# Shaping a minibinder for nicotinate-nucleotide adenylyltransferase

Our target is nicotinate-nucleotide adenylyltransferase from Photobacterium kishitanii, an enzyme of NAD biosynthesis.

Target sequence: MYWKENKLNKKSIAIFGSAFNPPTLGHADAISQVCEHFDEVWLIPSRAHATKTTMLDIDSRMAMILLFIDDLRSAKINNLKLHDAESGINEKPIYTYKLLEHLSNKYKDCDFTFLCGEDNFKNFSSFKKSSYIESNWEIKELLERNDIRSTLVRANCKANTSIEKLVTKSVERYISHHGLYIS

The site spans a helix carrying L66, L67 and D70, neighbouring strands with W42 and K81, and a helical stretch from K169 to H178. Facing it is a minibinder of 73 residues and four helices.

Starting binder: MTPEERARRSELIAQIMEAQFAGNEERYAELVVELYILLFGEDNLDEIDDLVPATDNPVVRDYFRRYRERRRR

The two are predicted to dock like this:
Amino acid sequence: MYWKENKLNKKSIAIFGSAFNPPTLGHADAISQVCEHFDEVWLIPSRAHATKTTMLDIDSRMAMILLFIDDLRSAKINNLKLHDAESGINEKPIYTYKLLEHLSNKYKDCDFTFLCGEDNFKNFSSFKKSSYIESNWEIKELLERNDIRSTLVRANCKANTSIEKLVTKSVERYISHHGLYIS
Amino acid sequence: MTPEERARRSELIAQIMEAQFAGNEERYAELVVELYILLFGEDNLDEIDDLVPATDNPVVRDYFRRYRERRRR
């Protein structure tokens, strides 16, 4: 089958861009919708600094992503990778089309699919160069099924309320051990 | 975290990404264990054991064995 030969020459990669501040069970649910359909899913943290004080530095967020990935391997999701793609892009703001061009130029043996949530999928025509993106890359909608967002995790931390049902085990332990998000 | 610990964290993150993309599963497992030890501290080995599946991964088991031997000074 030509697909088997093409698979040896090209991998199918799903791109999951988010702040991951922190990674949550909402992210885990979104990944579970798609991970079996791709060779790999790349988790790409945004490097844009928020003006608010609740955004942790990129290294703290990448550390949590690695803990999150390891937790999901125990749940038999084994095709996740951390990729720091935005570090290689100097232009600000980093538009989705620039990210996709950057990755496709660097990884010519990969086919990229852009994952986006319900609101962004509905409003994709507002993305810069949206028609160009749609002509060159697949876009796959992620459904929000459990309503667990990073903002809820951060609010619970500030209120000294449990986050054990909102994040994966290692991420919970890291947040509590270091007292993250409490102010 | 001290500046030295933050620098080591950044180094480990880069090394883990490199091992993932190289397909080097043994190196990945060793580095992830080092990351857990750095993030949670040496005195929390029970917590680390609980968070890293050590029983079914001989690389992880061997790493913890060597790590504990080094601590016994």

Every structure and binding outcome we discuss is predicted by computation, and none is measured. Each variant is built from the best design so far, which we call the reference, and is compared with it. Replacements are always in the binder.

## R6E, T55S, F64L and R65E

We begin with R6E, T55S, F64L and R65E, and the predicted effect is neutral. These positions, spread over helices 1, 3 and 4, make no lasting contact with the target before or after, which may be why so little happens. We keep the starting design.

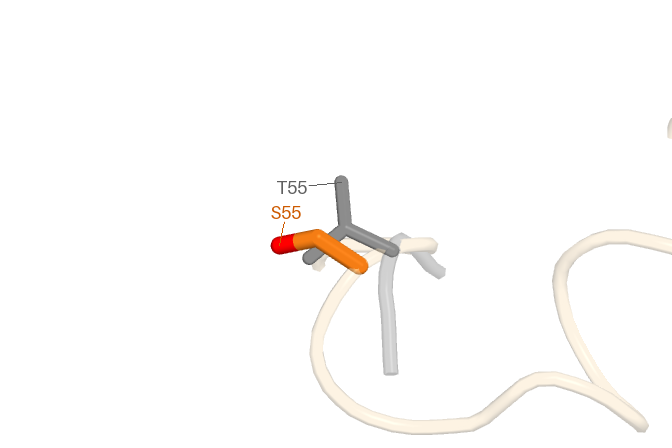
T55S, with the old side chain gray and the new one orange; target residues, blue in close-ups, are too distant to appear here. Here and below, any dashes link polar atoms that lie close in one sampled model; the text counts only contacts that most of the models share.

## Q20H, L35R, Y36R and F40T

Together, Q20H, L35R, Y36R and F40T are expected to reduce affinity greatly. On helix 2, L35 normally rests on the target's L66, while Y36 and F40 cover its L67. The replacements give up that packing, and the binder shifts, although H20 still hydrogen bonds to the target's backbone. Arginines probably make poor partners for this leucine patch, but we cannot separate the causes.

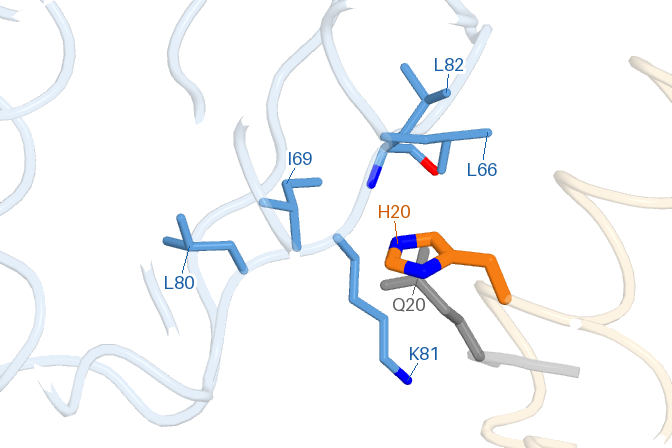
Q20H beside target residues L66, I69, L80, K81 and L82.

## R9D, I13L, Y36I and F40G

For R9D, I13L, Y36I and F40G, the predicted effect is strongly negative. On helix 1, D9 forfeits a salt bridge to the target's D57 and brings negative charge to an acidic patch, while L13 no longer reaches target A63 or L66. On helix 2, the aromatic rings give way to residues that hardly graze the surface.

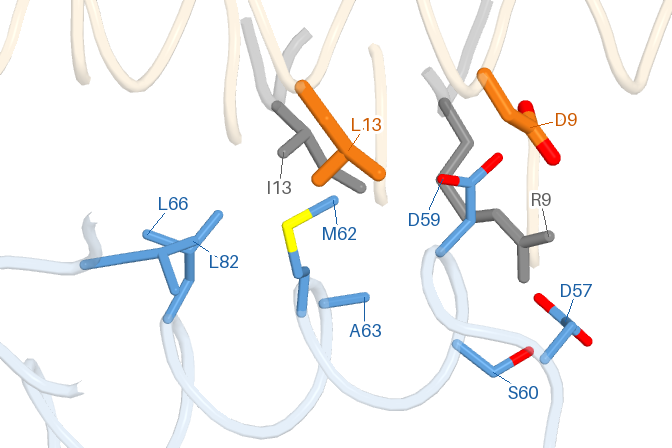
I13L and R9D near target residues D57, D59, M62 and L66.

## E25D

E25D alone leaves predicted affinity about where it is. Aspartate keeps the charge on helix 2 but has less reach, and the salt bridge to the target's R73 disappears, along with the binder's Y28 packing there. These contacts seem dispensable, and the reference stands.

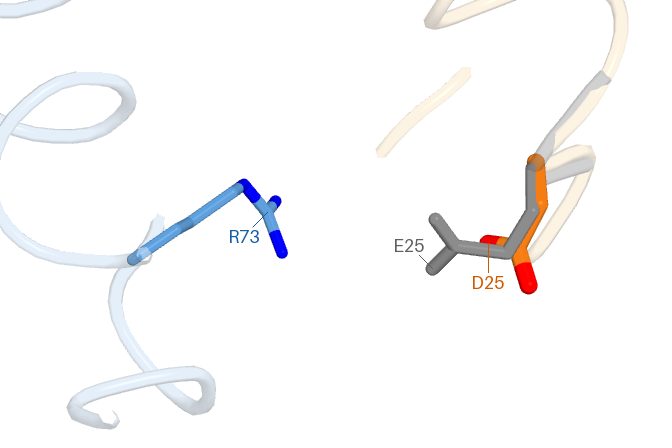
E25D and the target's R73.

## Q20M, F21Q, L39Y and F40Y

Next come Q20M, F21Q, L39Y and F40Y, with a large negative predicted effect. Methionine cannot reproduce the hydrogen bonds from the Q20 side chain to the backbone of target L80 and L82, and Q21 only brushes target W42. The binder's Y39 remains packed, but Y40 retains just the target's H177. Both ends of the interface loosen, so either could be responsible.

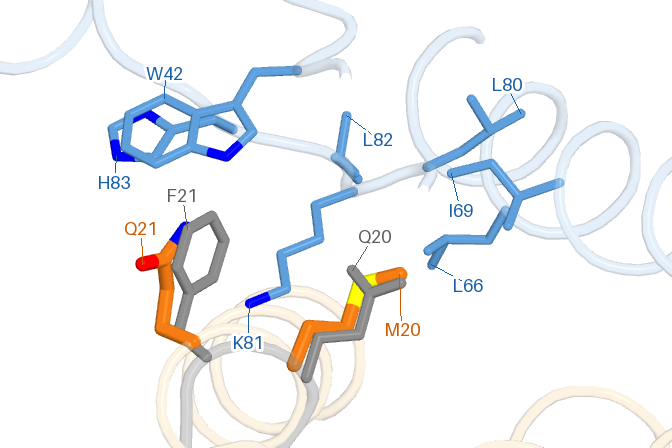
Q20M and F21Q with target residues W42, L80, K81, L82 and H83.

## F21M, Y28M, L39F and L51H

We expect F21M, Y28M, L39F and L51H to reduce affinity. The larger F39 adds contact with target A63, but M21 leaves target K81 and H83, and M28 finds no stable partner. On helix 3, H51 loses the leucine's packing against target K169, S170 and R173. Lysine and arginine have long hydrocarbon stems, which plausibly suit leucine better.

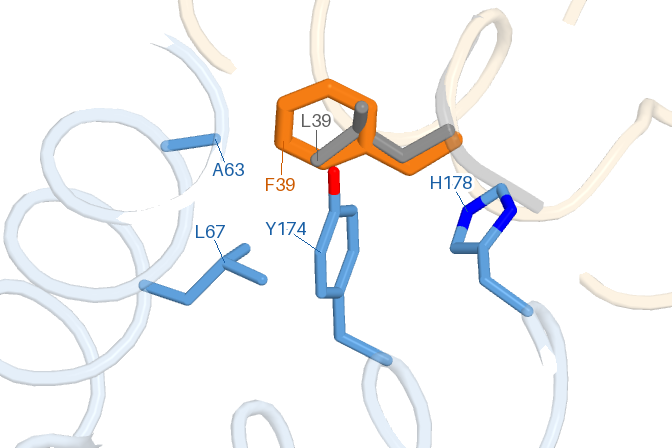
L39F among target residues A63, L67, Y174 and H178.

## V60L

With V60L, on helix 4, the predicted effect is positive. Valine has no regular contact, and leucine merely skims the target's D70, so the benefit is probably indirect. The binder's Y28 takes over from Y36 in hydrogen bonding to D70, while its T55 settles against that residue and forms a backbone hydrogen bond with target S74. Binder E25 and Y28 lose their hold on target R73. This variant becomes the reference.

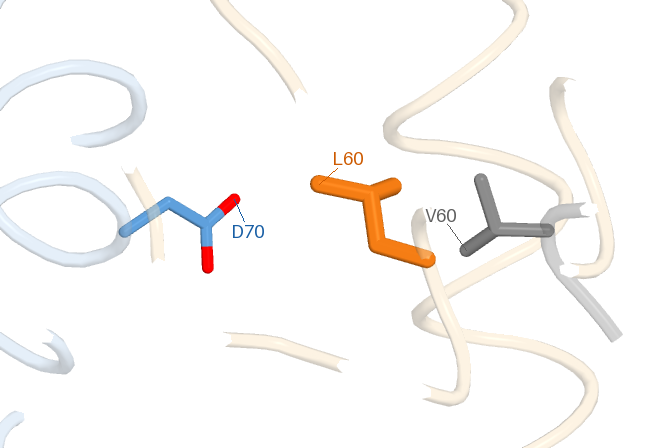
V60L near the target's D70.

## F21M, E25Y, Y36F and N57W

Combining F21M, E25Y, Y36F and N57W is expected to reduce affinity. M21 again leaves target K81 and H83, and F36 lacks the hydroxyl that bonds to target S170. Y25 finds no partner, while W57 lies against target R73 as asparagine does. The binder's recently gained Y28 and T55 contacts also vanish, which may contribute.

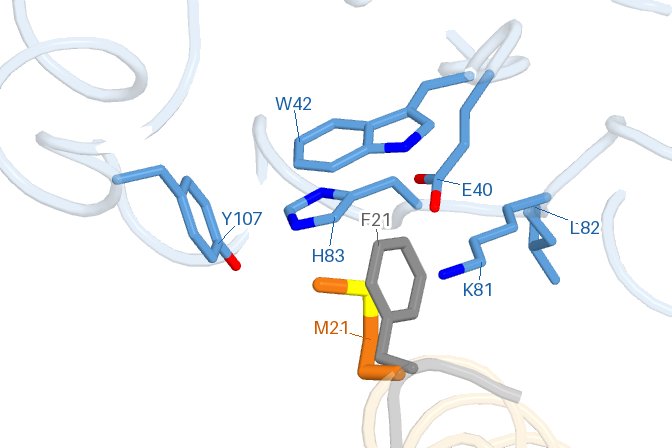
F21M beside target residues W42, K81, H83 and Y107.

## I13V, Y28K, L35N and L39F

The predicted effect of I13V, Y28K, L35N and L39F is sharply negative. The smaller V13 loses target D59 and A63, K28 drops the hydrogen bond to target D70, and polar N35 scarcely meets target L66. Since F39 preserves the leucine's contacts, thinner coverage at the other positions seems the likelier cause.

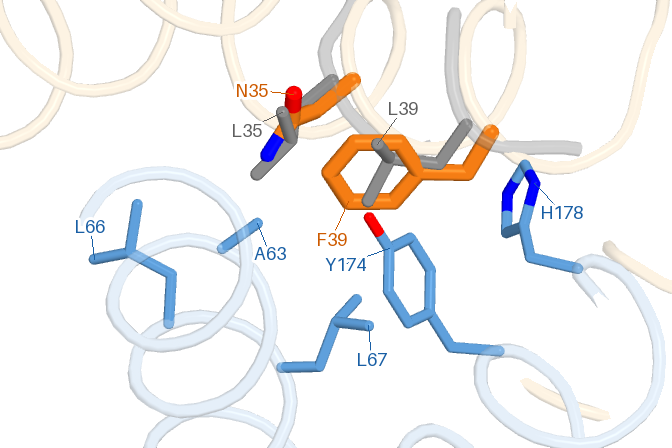
L39F and L35N facing target residues A63, L66, L67 and Y174.

## N57F

Now we try N57F, in the loop after helix 3, and predicted affinity is essentially unchanged. Either side chain lies against the target's R73. Any advantage from a ring beside arginine may be offset by lost contacts with target S170 and S74. We keep the reference.

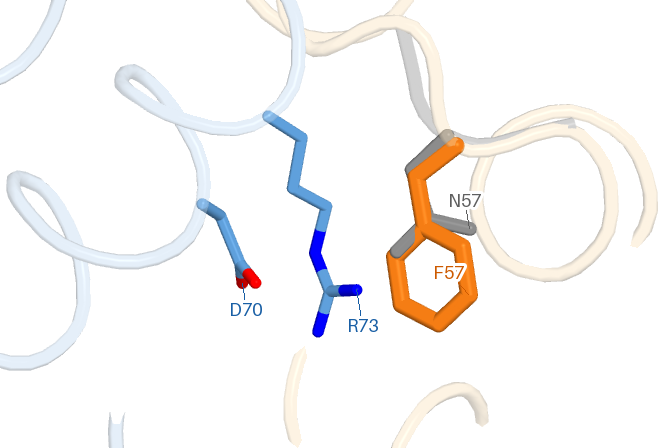
N57F with target residues D70 and R73.

## S10A, E47V, N57F and D62E

S10A, E47V, N57F and D62E together are expected to enhance affinity. On helix 3, V47 sits against the target's R173, which glutamate only grazes in the reference. A10 gives up a hydrogen bond to target D59, F57 stays on target R73, and E62 remains out of contact. The binder's Y36 also lets go of target S170. Valine's nonpolar packing is a tempting explanation, though no variant isolates it. We carry all four replacements into the new reference.

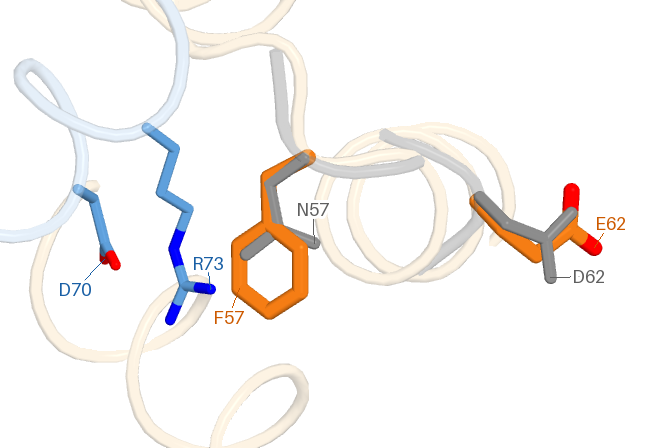
N57F and D62E, shown with target residues D70 and R73.

## F21L

F21L, on helix 1, has a neutral predicted effect. Phenylalanine lies against target W42, K81 and H83, whereas leucine makes only glancing contacts. Either the ring is dispensable, or new packing between binder F57 and target D70 compensates. F21 stays.

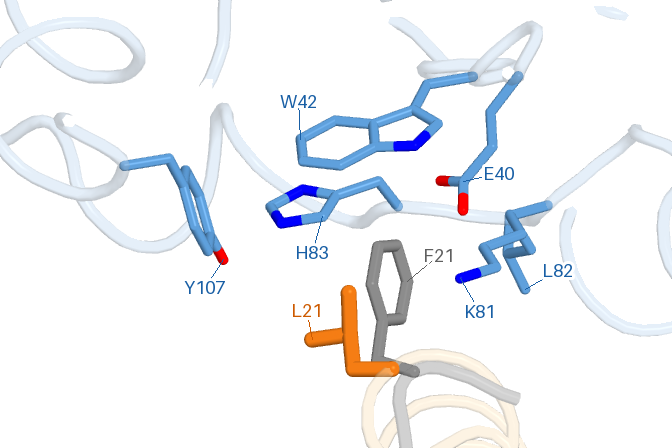
F21L near target residues W42, K81, H83 and Y107.

## R9M

With R9M, we expect no appreciable change in affinity. Methionine keeps the packing against target D59 but loses the salt bridge to D57 and the hydrogen bond to S60, while binder F57 gains contact with target D70. Polar interactions compete with water, so their net value here may be small. We retain R9.

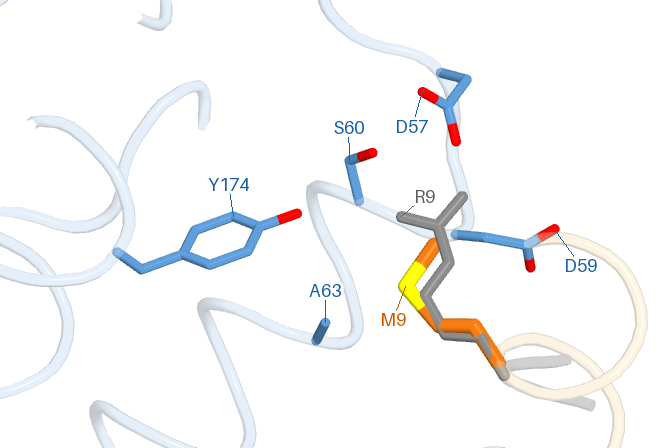
R9M beside target residues D57, D59 and S60.

## Y36H

For Y36H, on helix 2, the predicted effect is negative. Both rings rest on the target's L67, so the contacts alone do not explain it. Perhaps the smaller, more polar histidine covers that leucine less well.

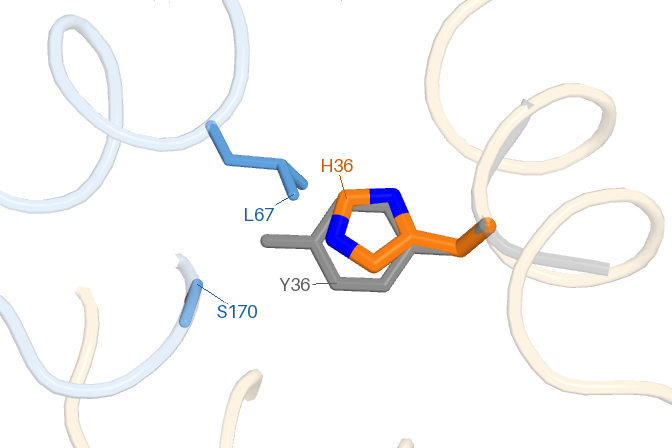
Y36H with target residues L67 and S170.

## F40T

F40T by itself is expected to reduce affinity substantially. Phenylalanine spans target R173, Y174 and H177, and its backbone hydrogen bonds to H177. Threonine reaches only Y174, and the binder's D50 and L51 lose contacts too. We can infer that this ring on helix 2 also helps seat helix 3.

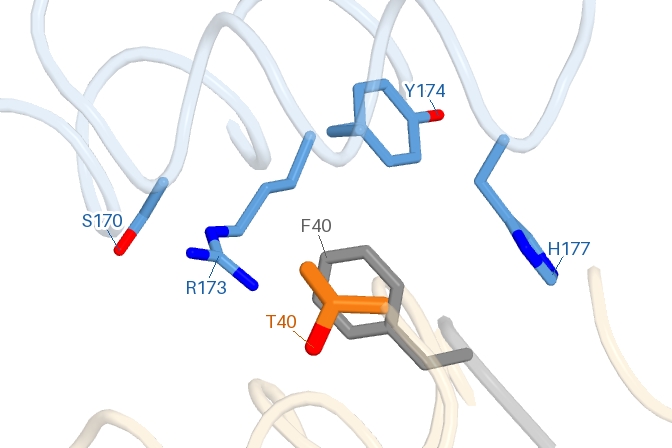
F40T among target residues S170, R173, Y174 and H177.

## R9L, I13K, Q20Y and D56Q

The set R9L, I13K, Q20Y and D56Q has a strongly negative predicted effect. L9 and Q56 lose salt bridges to target D57 and K76, respectively. K13 leaves target M62 and A63 and places a charged side chain beside leucines, which is probably costly. Y20 finds new backbone partners at target N78 to L80, but abandons K81 and L82. New hydrogen bonds do not guarantee a better design.

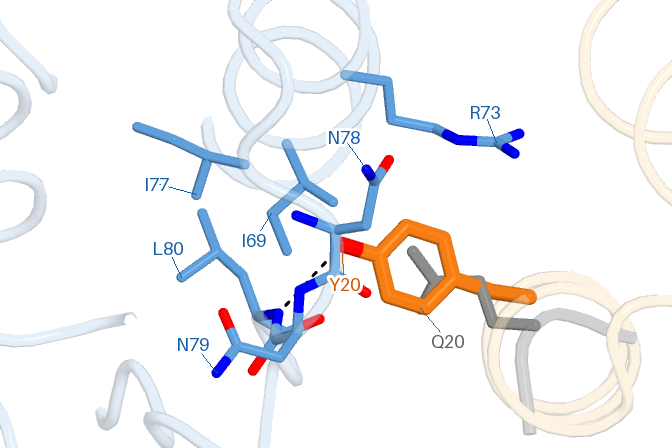
Q20Y near target residues I69, R73, N78, N79 and L80, with the old binder laid onto the new pose.

## A54I

A54I, on helix 3, is expected to reduce affinity. Alanine just brushes target S74 and K169, whereas isoleucine rests against K169. That added contact does not account for the result, though a bulky, branched side chain may fit awkwardly here.

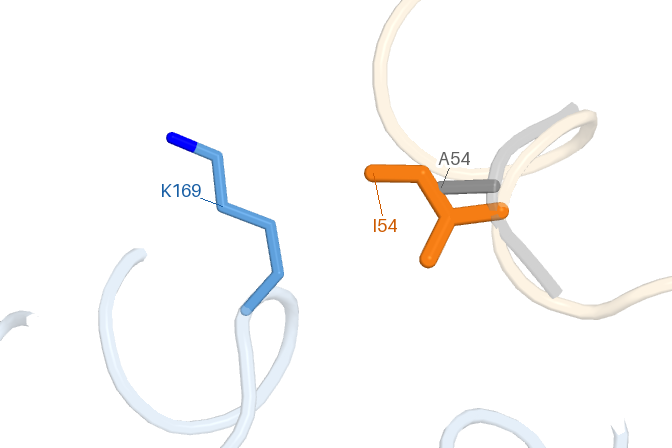
A54I and the target's K169.

## Q20R, F21D, F40R and D50T

With Q20R, F21D, F40R and D50T, the predicted effect is severely negative. The binder cannot be placed reliably, so we have no new contacts to interpret. In the reference, these positions hold the target's strand around K81 and its helix around R173. Exchanging rings for charges while removing the glutamine and the salt-bridging aspartate plausibly undermines both regions.

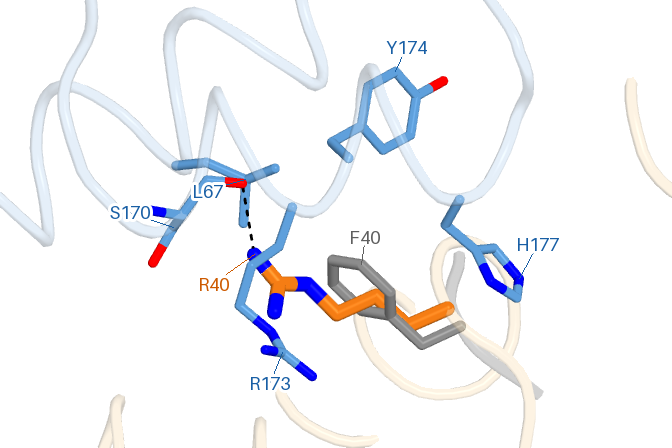
F40R, shown with target residues L67, R173, Y174 and H177.

## The resulting design and what this target wants

Our best design carries S10A, E47V, N57F, V60L and D62E, which together are expected to enhance affinity greatly over the start. Its interface is predicted with confidence.

Final binder: MTPEERARRAELIAQIMEAQFAGNEERYAELVVELYILLFGEDNLDVIDDLVPATDFPVLREYFRRYRERRRR

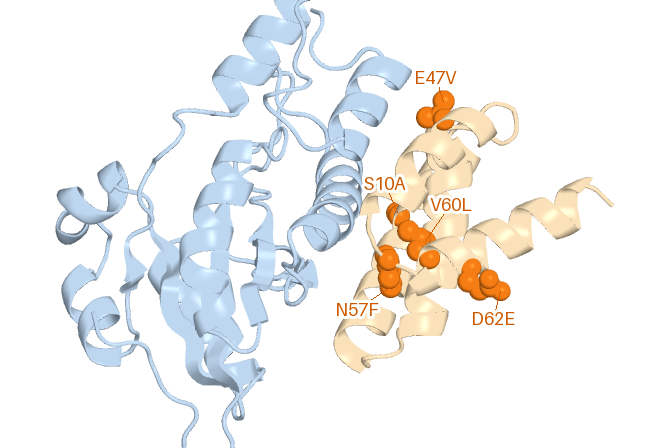
The final complex, with the target pale blue, the binder pale orange and side chains that differ from the start as orange spheres.

The predictions favor nonpolar coverage of the target's A63, L66 and L67, supplied by binder I13, I16, L35, Y36 and L39, with phenylalanine at binder position 40 against target R173, Y174 and H177. The evidence is most direct for F40 and Y36, where single replacements with smaller, more polar residues lower predicted affinity.

Around that core, the favored binder uses Q20 to hydrogen bond to the target's strand, Y28 to reach target D70, and acidic D50 and nonpolar L51 to meet target K169 and R173, although these are only tested in groups. Leucine is preferred at position 60, apparently for its influence on other contacts, and valine at 47 belongs to a favorable combination.

There is some freedom at binder positions 9, 21 and 25, which tolerate methionine, leucine and aspartate, respectively. What the predictions discourage is charged or small polar side chains over the target's leucines, isoleucine's bulk at binder position 54 and, most clearly, losing the ring at position 40.